Engineer: The target is a HicA family addiction module toxin from Actinomycetota: MSPSHIPIASGPQVVTALKRVGFEHVRTKGDHAKLRRGERTVIVPLHKELKRGTTSSILKQAGLSADELRDLL

The starting antibody Fv is: VH: EVQLVQSGAEVKKPGASVKVSCKASGYELSSRFIHWVRQAPGQGLEWIGYIFLRFDVATYRRKFQGRVTMTADTSTSTVYMELSSLRSEDTAVYYCARKAYEYGRRGFHYWGQGTLVTVSS VL: DVQVTQSPSSLSASVGDRVTITCRSSQSTLNYNRKNSLSWYLHKPGKAPQLLIYEASNRASGVPDRFSGSGSGTDFTLTISSLQPEDFATYYCQQRIALVVTFGQGTKVEIK

A model of the two together, with the target as the first chain:
């Protein structure tokens, strides 16, 4: 899967997107939000613009594709 | 090539529930979101909500919260919309819809054929 | 809640006429990608709606070039440059903010 398809978004936008598919905000520690759905845990830095690598890691943790995240944004 | 095939027309009494199915087929069986839209006689299109198939998680328009439930059966690529406590105002054609696979396309390109639900005494 | 208003609610026109329908949203349609999440549909009785325009100005596959969309932010226009007999229908604009969808109330185009 090509990294060029990773959507550009802020941490808060990604948190909102994850909630739309059933992730629950567990807590925020510093500027990182922790979300959970079933056995999956996702840590989202609350930066204004996430780097592509950070977003890719979030997708892997969440079990979502770049296309699915794009639909949620 | 992509098809959304819905269950047949239903006639219900007020207070009952109805469950409409929408089966997806074609090469885009991995559709991620199915939306439901209805049209009552003489009225415009009304969005009900969506379901994310892989996670079986749904979001509903506030007006329908508490009366609608959407579920998915990924083994058969089928989604269901159940509307409870039916009123005569719920008489409508109910559609399932989704976007095309093509990058950048945001509108609903694919629609089911519609399911007429009639609520009468 | 987002409100989406079309104007006019109905119109009568002859084959060959230029038809213009407007759509106004109470909130901006620009998404995180700076694209307008606004679509136009054609709907005839007994048939499923047909997508005409997505992202304000892009024609869907197979849609004749007499259909065009324009606008940005909150104000949008669908234009039919030369109305054809098959174009009498009800037209809807649709705004999407994330996955939440709001349709306009519709514009019925009747052939004189």

Analyst: All structures and binding outcomes here come from computation rather than measurement.

Engineer: Numbering each chain sequentially, what do heavy Arg32Lys, Phe33Met and Phe55Glu do?

Analyst: This candidate is far less likely to bind, by the model. In the starting parent, heavy Arg32 pairs with target Asp71, while the two phenylalanines cover a patch including target Val21, Leu64 and Leu72. Glutamate probably suits that greasy surface poorly, but the candidate cannot be placed reliably, so its contacts are unknown.

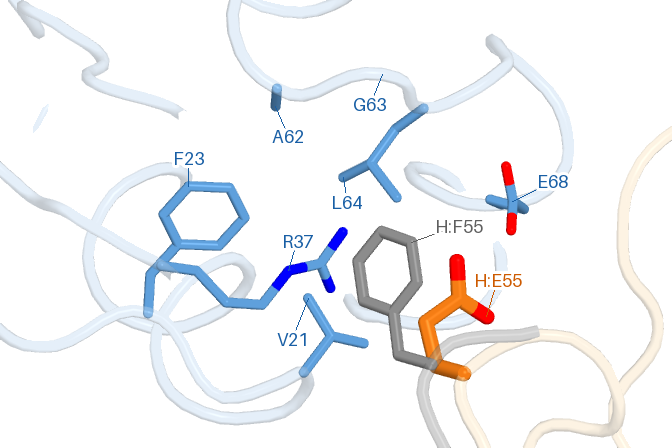
Heavy Phe55Glu near target Val21, Arg37 and Leu64, with the old side chain gray, the new one orange and target residues blue. The close-ups each come from a single predicted structure, whose polar contacts are dashed; the discussion ignores those that don't recur across predictions.

Engineer: What about heavy Tyr50Asp with Val57Met?

Analyst: It is expected to be a much weaker binder than the parent. Aspartate forms a salt bridge with target Arg20, which tyrosine only grazes, and methionine keeps valine's contacts. However, the antibody shifts, separating heavy Phe33 from target Val21 and heavy Phe52 from target Leu64. Those losses may outweigh the new bridge.

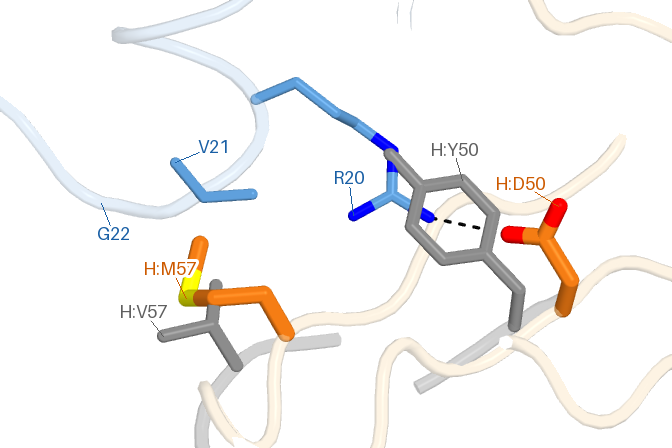
Heavy Tyr50Asp and Val57Met beside target Arg20, Val21 and Gly22.

Engineer: And heavy Arg32His, Tyr103Gly and Arg106Lys?

Analyst: Binding is about as likely, by the model, so the parent stays. Histidine gives up the bridge to target Asp71, glycine only skims target Arg70, and lysine loses already faint contacts. The original side chains seem dispensable in this combination.

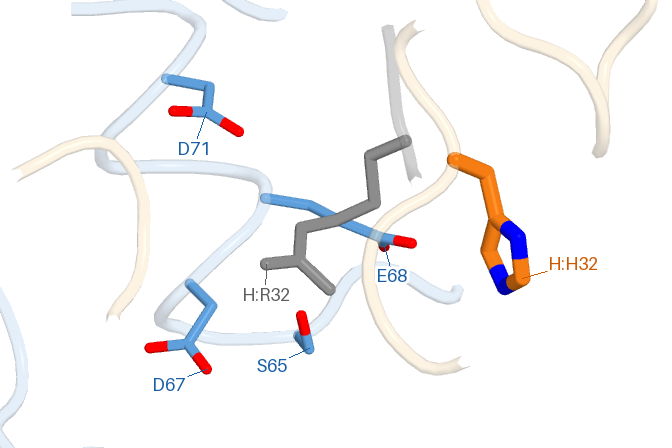
Heavy Arg32His near target Glu68 and Asp71.

Engineer: How does heavy Arg54Lys fare alone?

Analyst: It is expected to be a stronger binder and becomes the parent. Both positive side chains pair with target Glu68 and hydrogen bond to the backbone of target Gly63, so the contacts do not explain the gain.

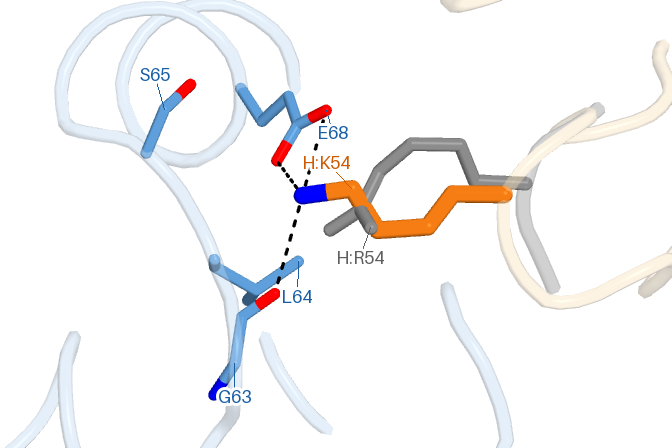
Heavy Arg54Lys beside target Gly63 and Glu68.

Engineer: What comes of heavy Ser31Thr with light Ala98Gly?

Analyst: The candidate is more likely to bind, by the model, and both mutations carry forward. Heavy position 31 has no stable contact either way, and glycine touches target Arg20 less than alanine does. Elsewhere, heavy Lys54 and Tyr103 settle against target Glu68 and Arg70, respectively. That adjustment may help, but neither mutation can be credited alone.

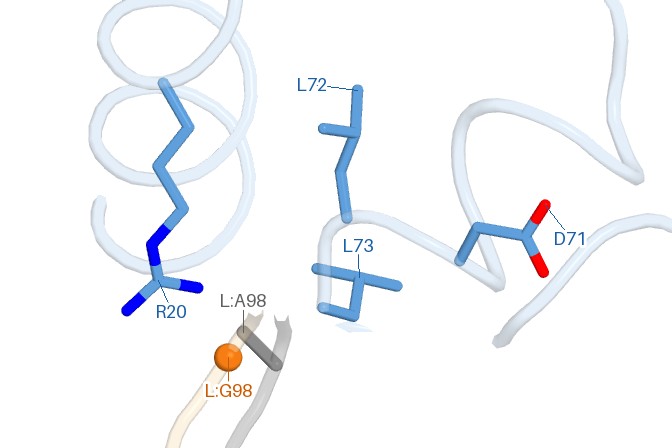
Light Ala98Gly near target Arg20 and Leu73.

Engineer: And light Val100Leu?

Analyst: It is expected to bind about equally well, and the parent stays. Neither side chain engages the target consistently.

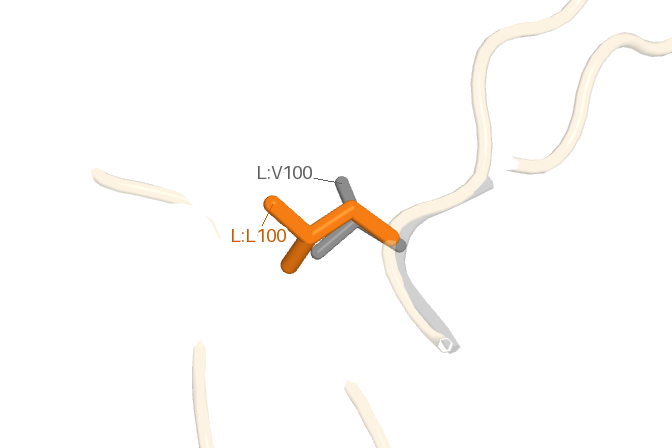
Light Val100Leu, with no target residue close enough to draw.

Engineer: What about heavy Tyr101Ser with light Ile97Asp and Leu99Val?

Analyst: A stronger binder is expected, and this becomes the parent. Where isoleucine only brushes target Arg20, aspartate adds a salt bridge and a backbone hydrogen bond. Valine nestles against target Arg20 and Leu72, replacing leucine's marginal contacts, while heavy position 101 remains unengaged. A better fit around the positive arginine is a plausible reason, though the mutations are not separated.

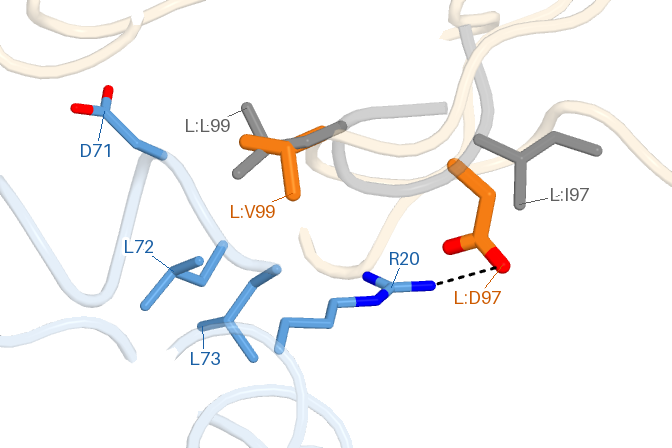
Light Ile97Asp and Leu99Val beside target Arg20 and Leu72.

Engineer: How do heavy Phe55Met and light Asn31Tyr compare?

Analyst: By the model, this candidate is far less likely to bind. Methionine keeps target Arg37 and Leu64 and adds a backbone hydrogen bond to the former, but loses target Val21. Tyrosine reaches target Gln13, whereas asparagine grazes target Leu73. The lost aromatic cover may matter, but either mutation could be responsible.

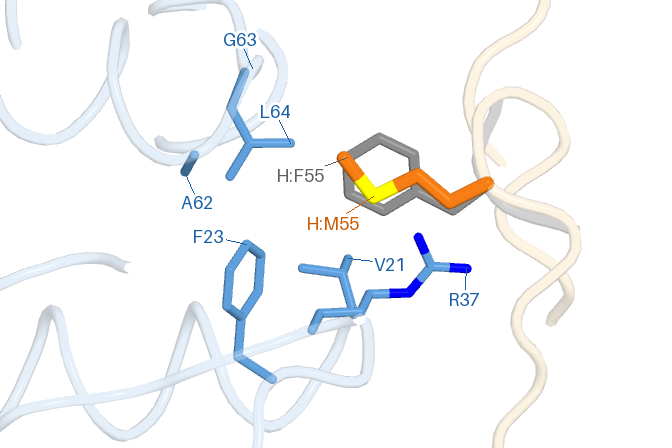
Heavy Phe55Met near target Val21, Arg37 and Leu64.

Engineer: What does heavy Phe33Met do by itself?

Analyst: It is expected to be a much weaker binder. The ring spans target Val21, Asp71 and Leu72, while methionine reaches only the latter two. Light Asp97 also loses its bonds to target Arg20, suggesting that the rigid ring helps seat neighboring loops in a way a flexible chain cannot.

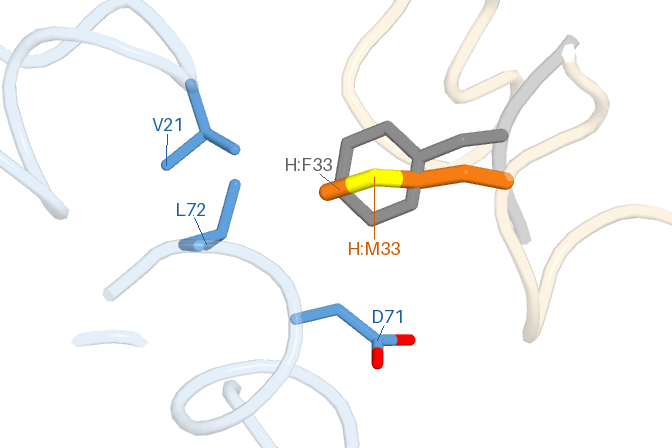
Heavy Phe33Met beside target Val21, Asp71 and Leu72.

Engineer: And heavy Phe33Glu with Tyr50Val?

Analyst: Binding is far less likely, by the model. Glutamate replaces the ring's contacts with a negative charge near target Asp71, which probably repels it. Valine loses the parent tyrosine's contact with target Arg20, including a hydrogen bond to its backbone. Both changes may contribute.

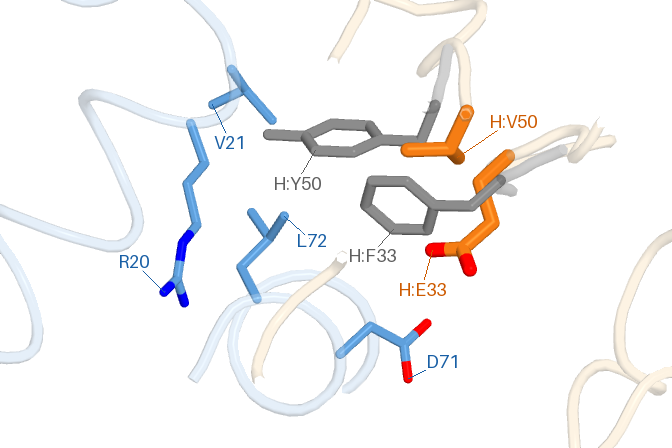
Heavy Phe33Glu and Tyr50Val near target Arg20, Val21 and Asp71.

Engineer: What happens with heavy Lys54Arg and Val57Tyr?

Analyst: Expected binding strength is about unchanged, so neither is kept. Arginine retains the bonds to target Gly63 and Glu68, and tyrosine extends valine's contact from target Val21 to Arg20 and Gly22. Given the earlier preference for lysine, opposing effects might cancel.

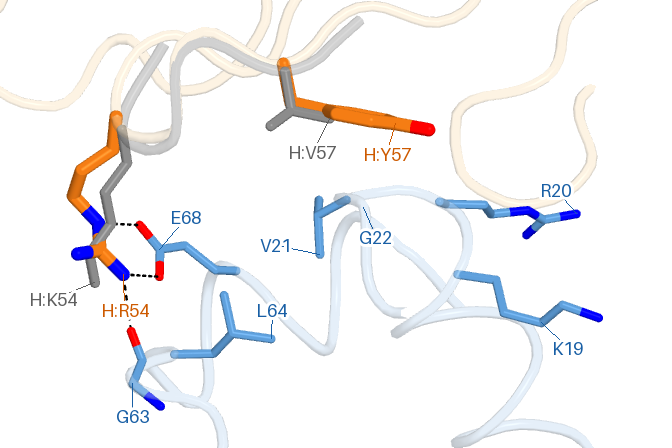
Heavy Lys54Arg and Val57Tyr near target Arg20, Val21, Gly63 and Glu68.

Engineer: How about heavy Arg32Lys, Phe55Leu and Tyr103Glu?

Analyst: This is expected to be a weaker binder. Lysine drops the bridge to target Asp71, leucine holds target Arg37 but misses Val21 and Leu64, and glutamate loses tyrosine's hydrogen bond to target Asp67. The cost cannot be assigned to one loss.

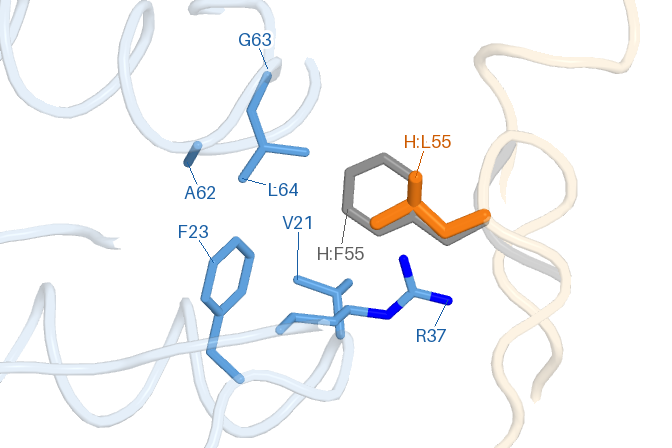
Heavy Phe55Leu beside target Val21, Arg37 and Leu64.

Engineer: And heavy Tyr50Arg with light Asp97Ser?

Analyst: The candidate is much less likely to bind, by the model. Both parent residues hold target Arg20, and neither replacement does. The new arginine instead bonds to the backbone of target Asp71, which apparently does not compensate.

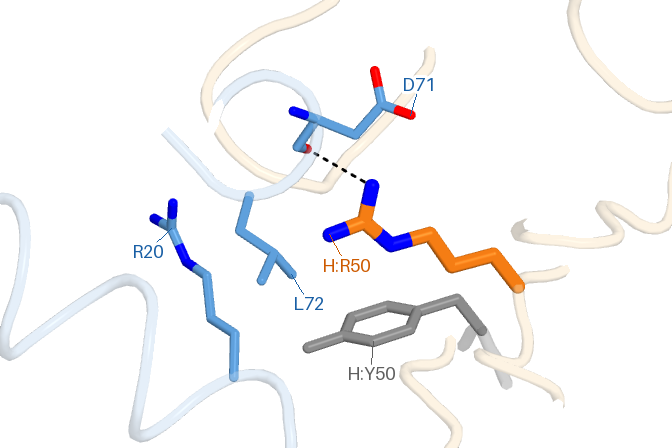
Heavy Tyr50Arg near target Arg20, Asp71 and Leu72.

Engineer: What do heavy Arg32His and Phe55Met give?

Analyst: A far weaker binder is expected. Histidine loses target Glu68 and Asp71, while methionine keeps the ring's partners, this time including target Val21. Because the same histidine is tolerated in an earlier combination, suspicion falls on methionine, though its contacts do not show why.

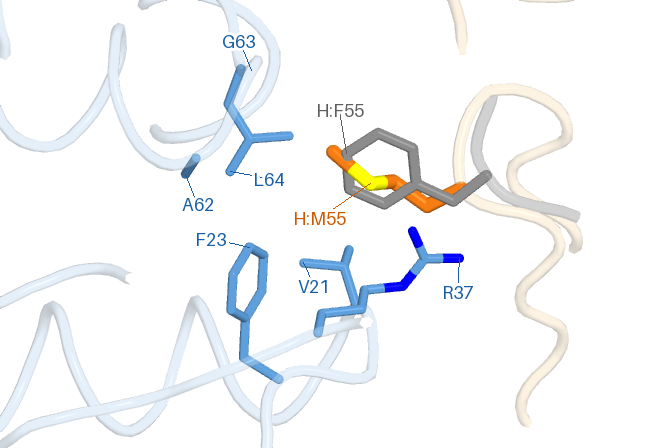
Heavy Phe55Met with target Val21, Arg37 and Leu64.

Engineer: What about heavy Lys54Val alone?

Analyst: By the model, it is far less likely to bind. Short, neutral valine makes neither the bridge to target Glu68 nor the hydrogen bond to target Gly63, and heavy Arg32 loses its bridge too. This position appears to need reach and positive charge.

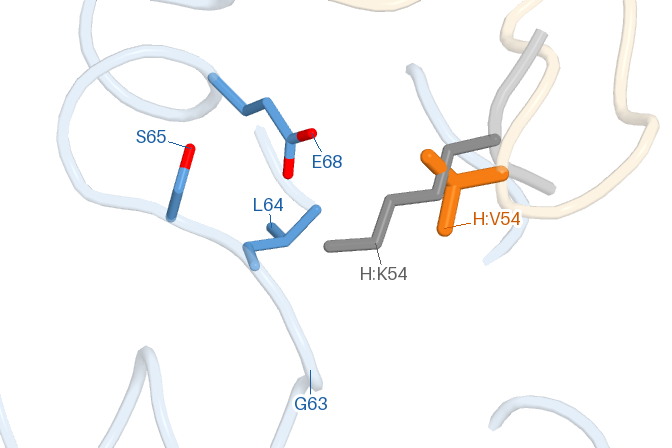
Heavy Lys54Val beside target Gly63 and Glu68.

Engineer: And heavy Phe52Lys with Phe55Met?

Analyst: That candidate is expected to be a much weaker binder. Lysine gains a salt bridge with target Glu68 but abandons target Val21 and Leu64, while methionine retains its predecessor's partners. Trading nonpolar contact for charge may be costly, although methionine could share the blame.

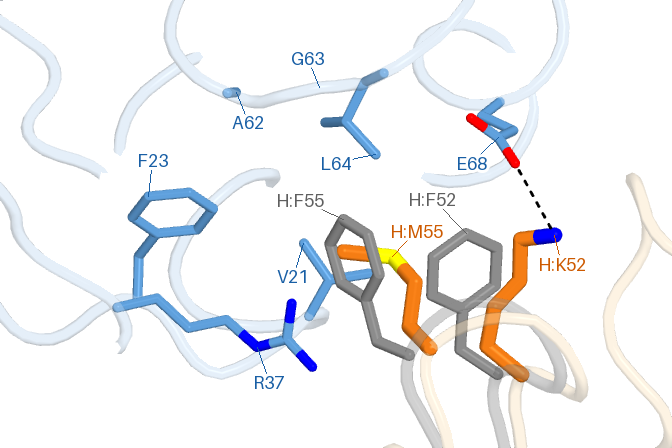
Heavy Phe52Lys and Phe55Met near target Val21, Leu64 and Glu68.

Engineer: How does heavy Phe52Arg fare?

Analyst: It is far less likely to bind, by the model. Arginine loses the ring's contacts with target Val21 and Leu64 and pairs with target Glu68, while heavy Lys54 loses its own bridge there. The mutation seems to sacrifice hydrophobic contact merely to swap one charge pair for another.

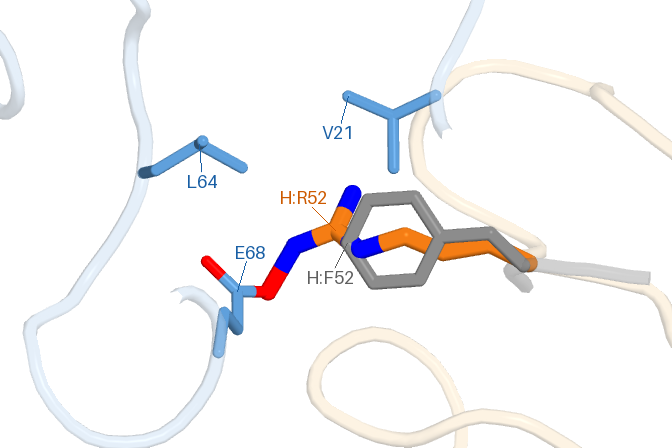
Heavy Phe52Arg beside target Val21, Leu64 and Glu68.

Engineer: Which design is best overall?

Analyst: The one carrying heavy Ser31Thr, Arg54Lys and Tyr101Ser with light Ile97Asp, Ala98Gly and Leu99Val. Its interface is confidently predicted, and it is expected to be a far stronger binder than the start: VH: EVQLVQSGAEVKKPGASVKVSCKASGYELSTRFIHWVRQAPGQGLEWIGYIFLKFDVATYRRKFQGRVTMTADTSTSTVYMELSSLRSEDTAVYYCARKASEYGRRGFHYWGQGTLVTVSS VL: DVQVTQSPSSLSASVGDRVTITCRSSQSTLNYNRKNSLSWYLHKPGKAPQLLIYEASNRASGVPDRFSGSGSGTDFTLTISSLQPEDFATYYCQQRDGVVVTFGQGTKVEIK

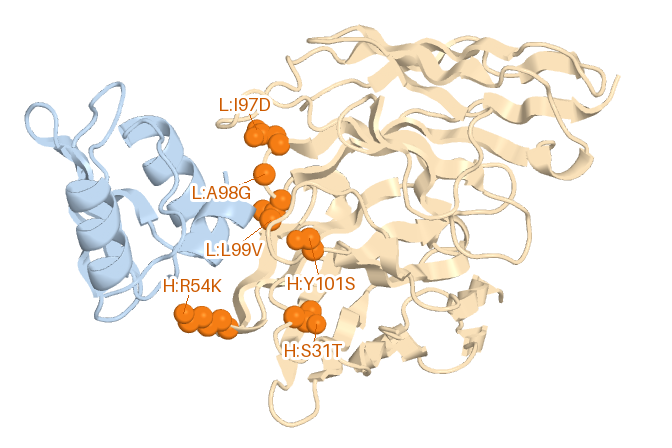
The final complex, with the target pale blue, the binder pale orange and side chains that differ from the start as orange spheres.

Engineer: What does this target want from a binder?

Analyst: The predictions favor phenylalanines at heavy positions 33, 52 and 55, covering target Val21, Leu64 and Leu72. Single mutations support the first two, while the third rests on combinations. Beside that patch, they favor a long positive residue at heavy 54, preferably lysine, for target Gly63 and Glu68. Around target Arg20, they favor heavy Tyr50 with light Asp97 and Val99, again judging from combined changes.

Heavy 57 and light 100 appear more tolerant. The predictions argue against replacing the central rings with flexible or charged side chains, putting a short nonpolar residue at heavy 54, or releasing target Arg20. They disfavor a new salt bridge when it costs the hydrophobic contacts.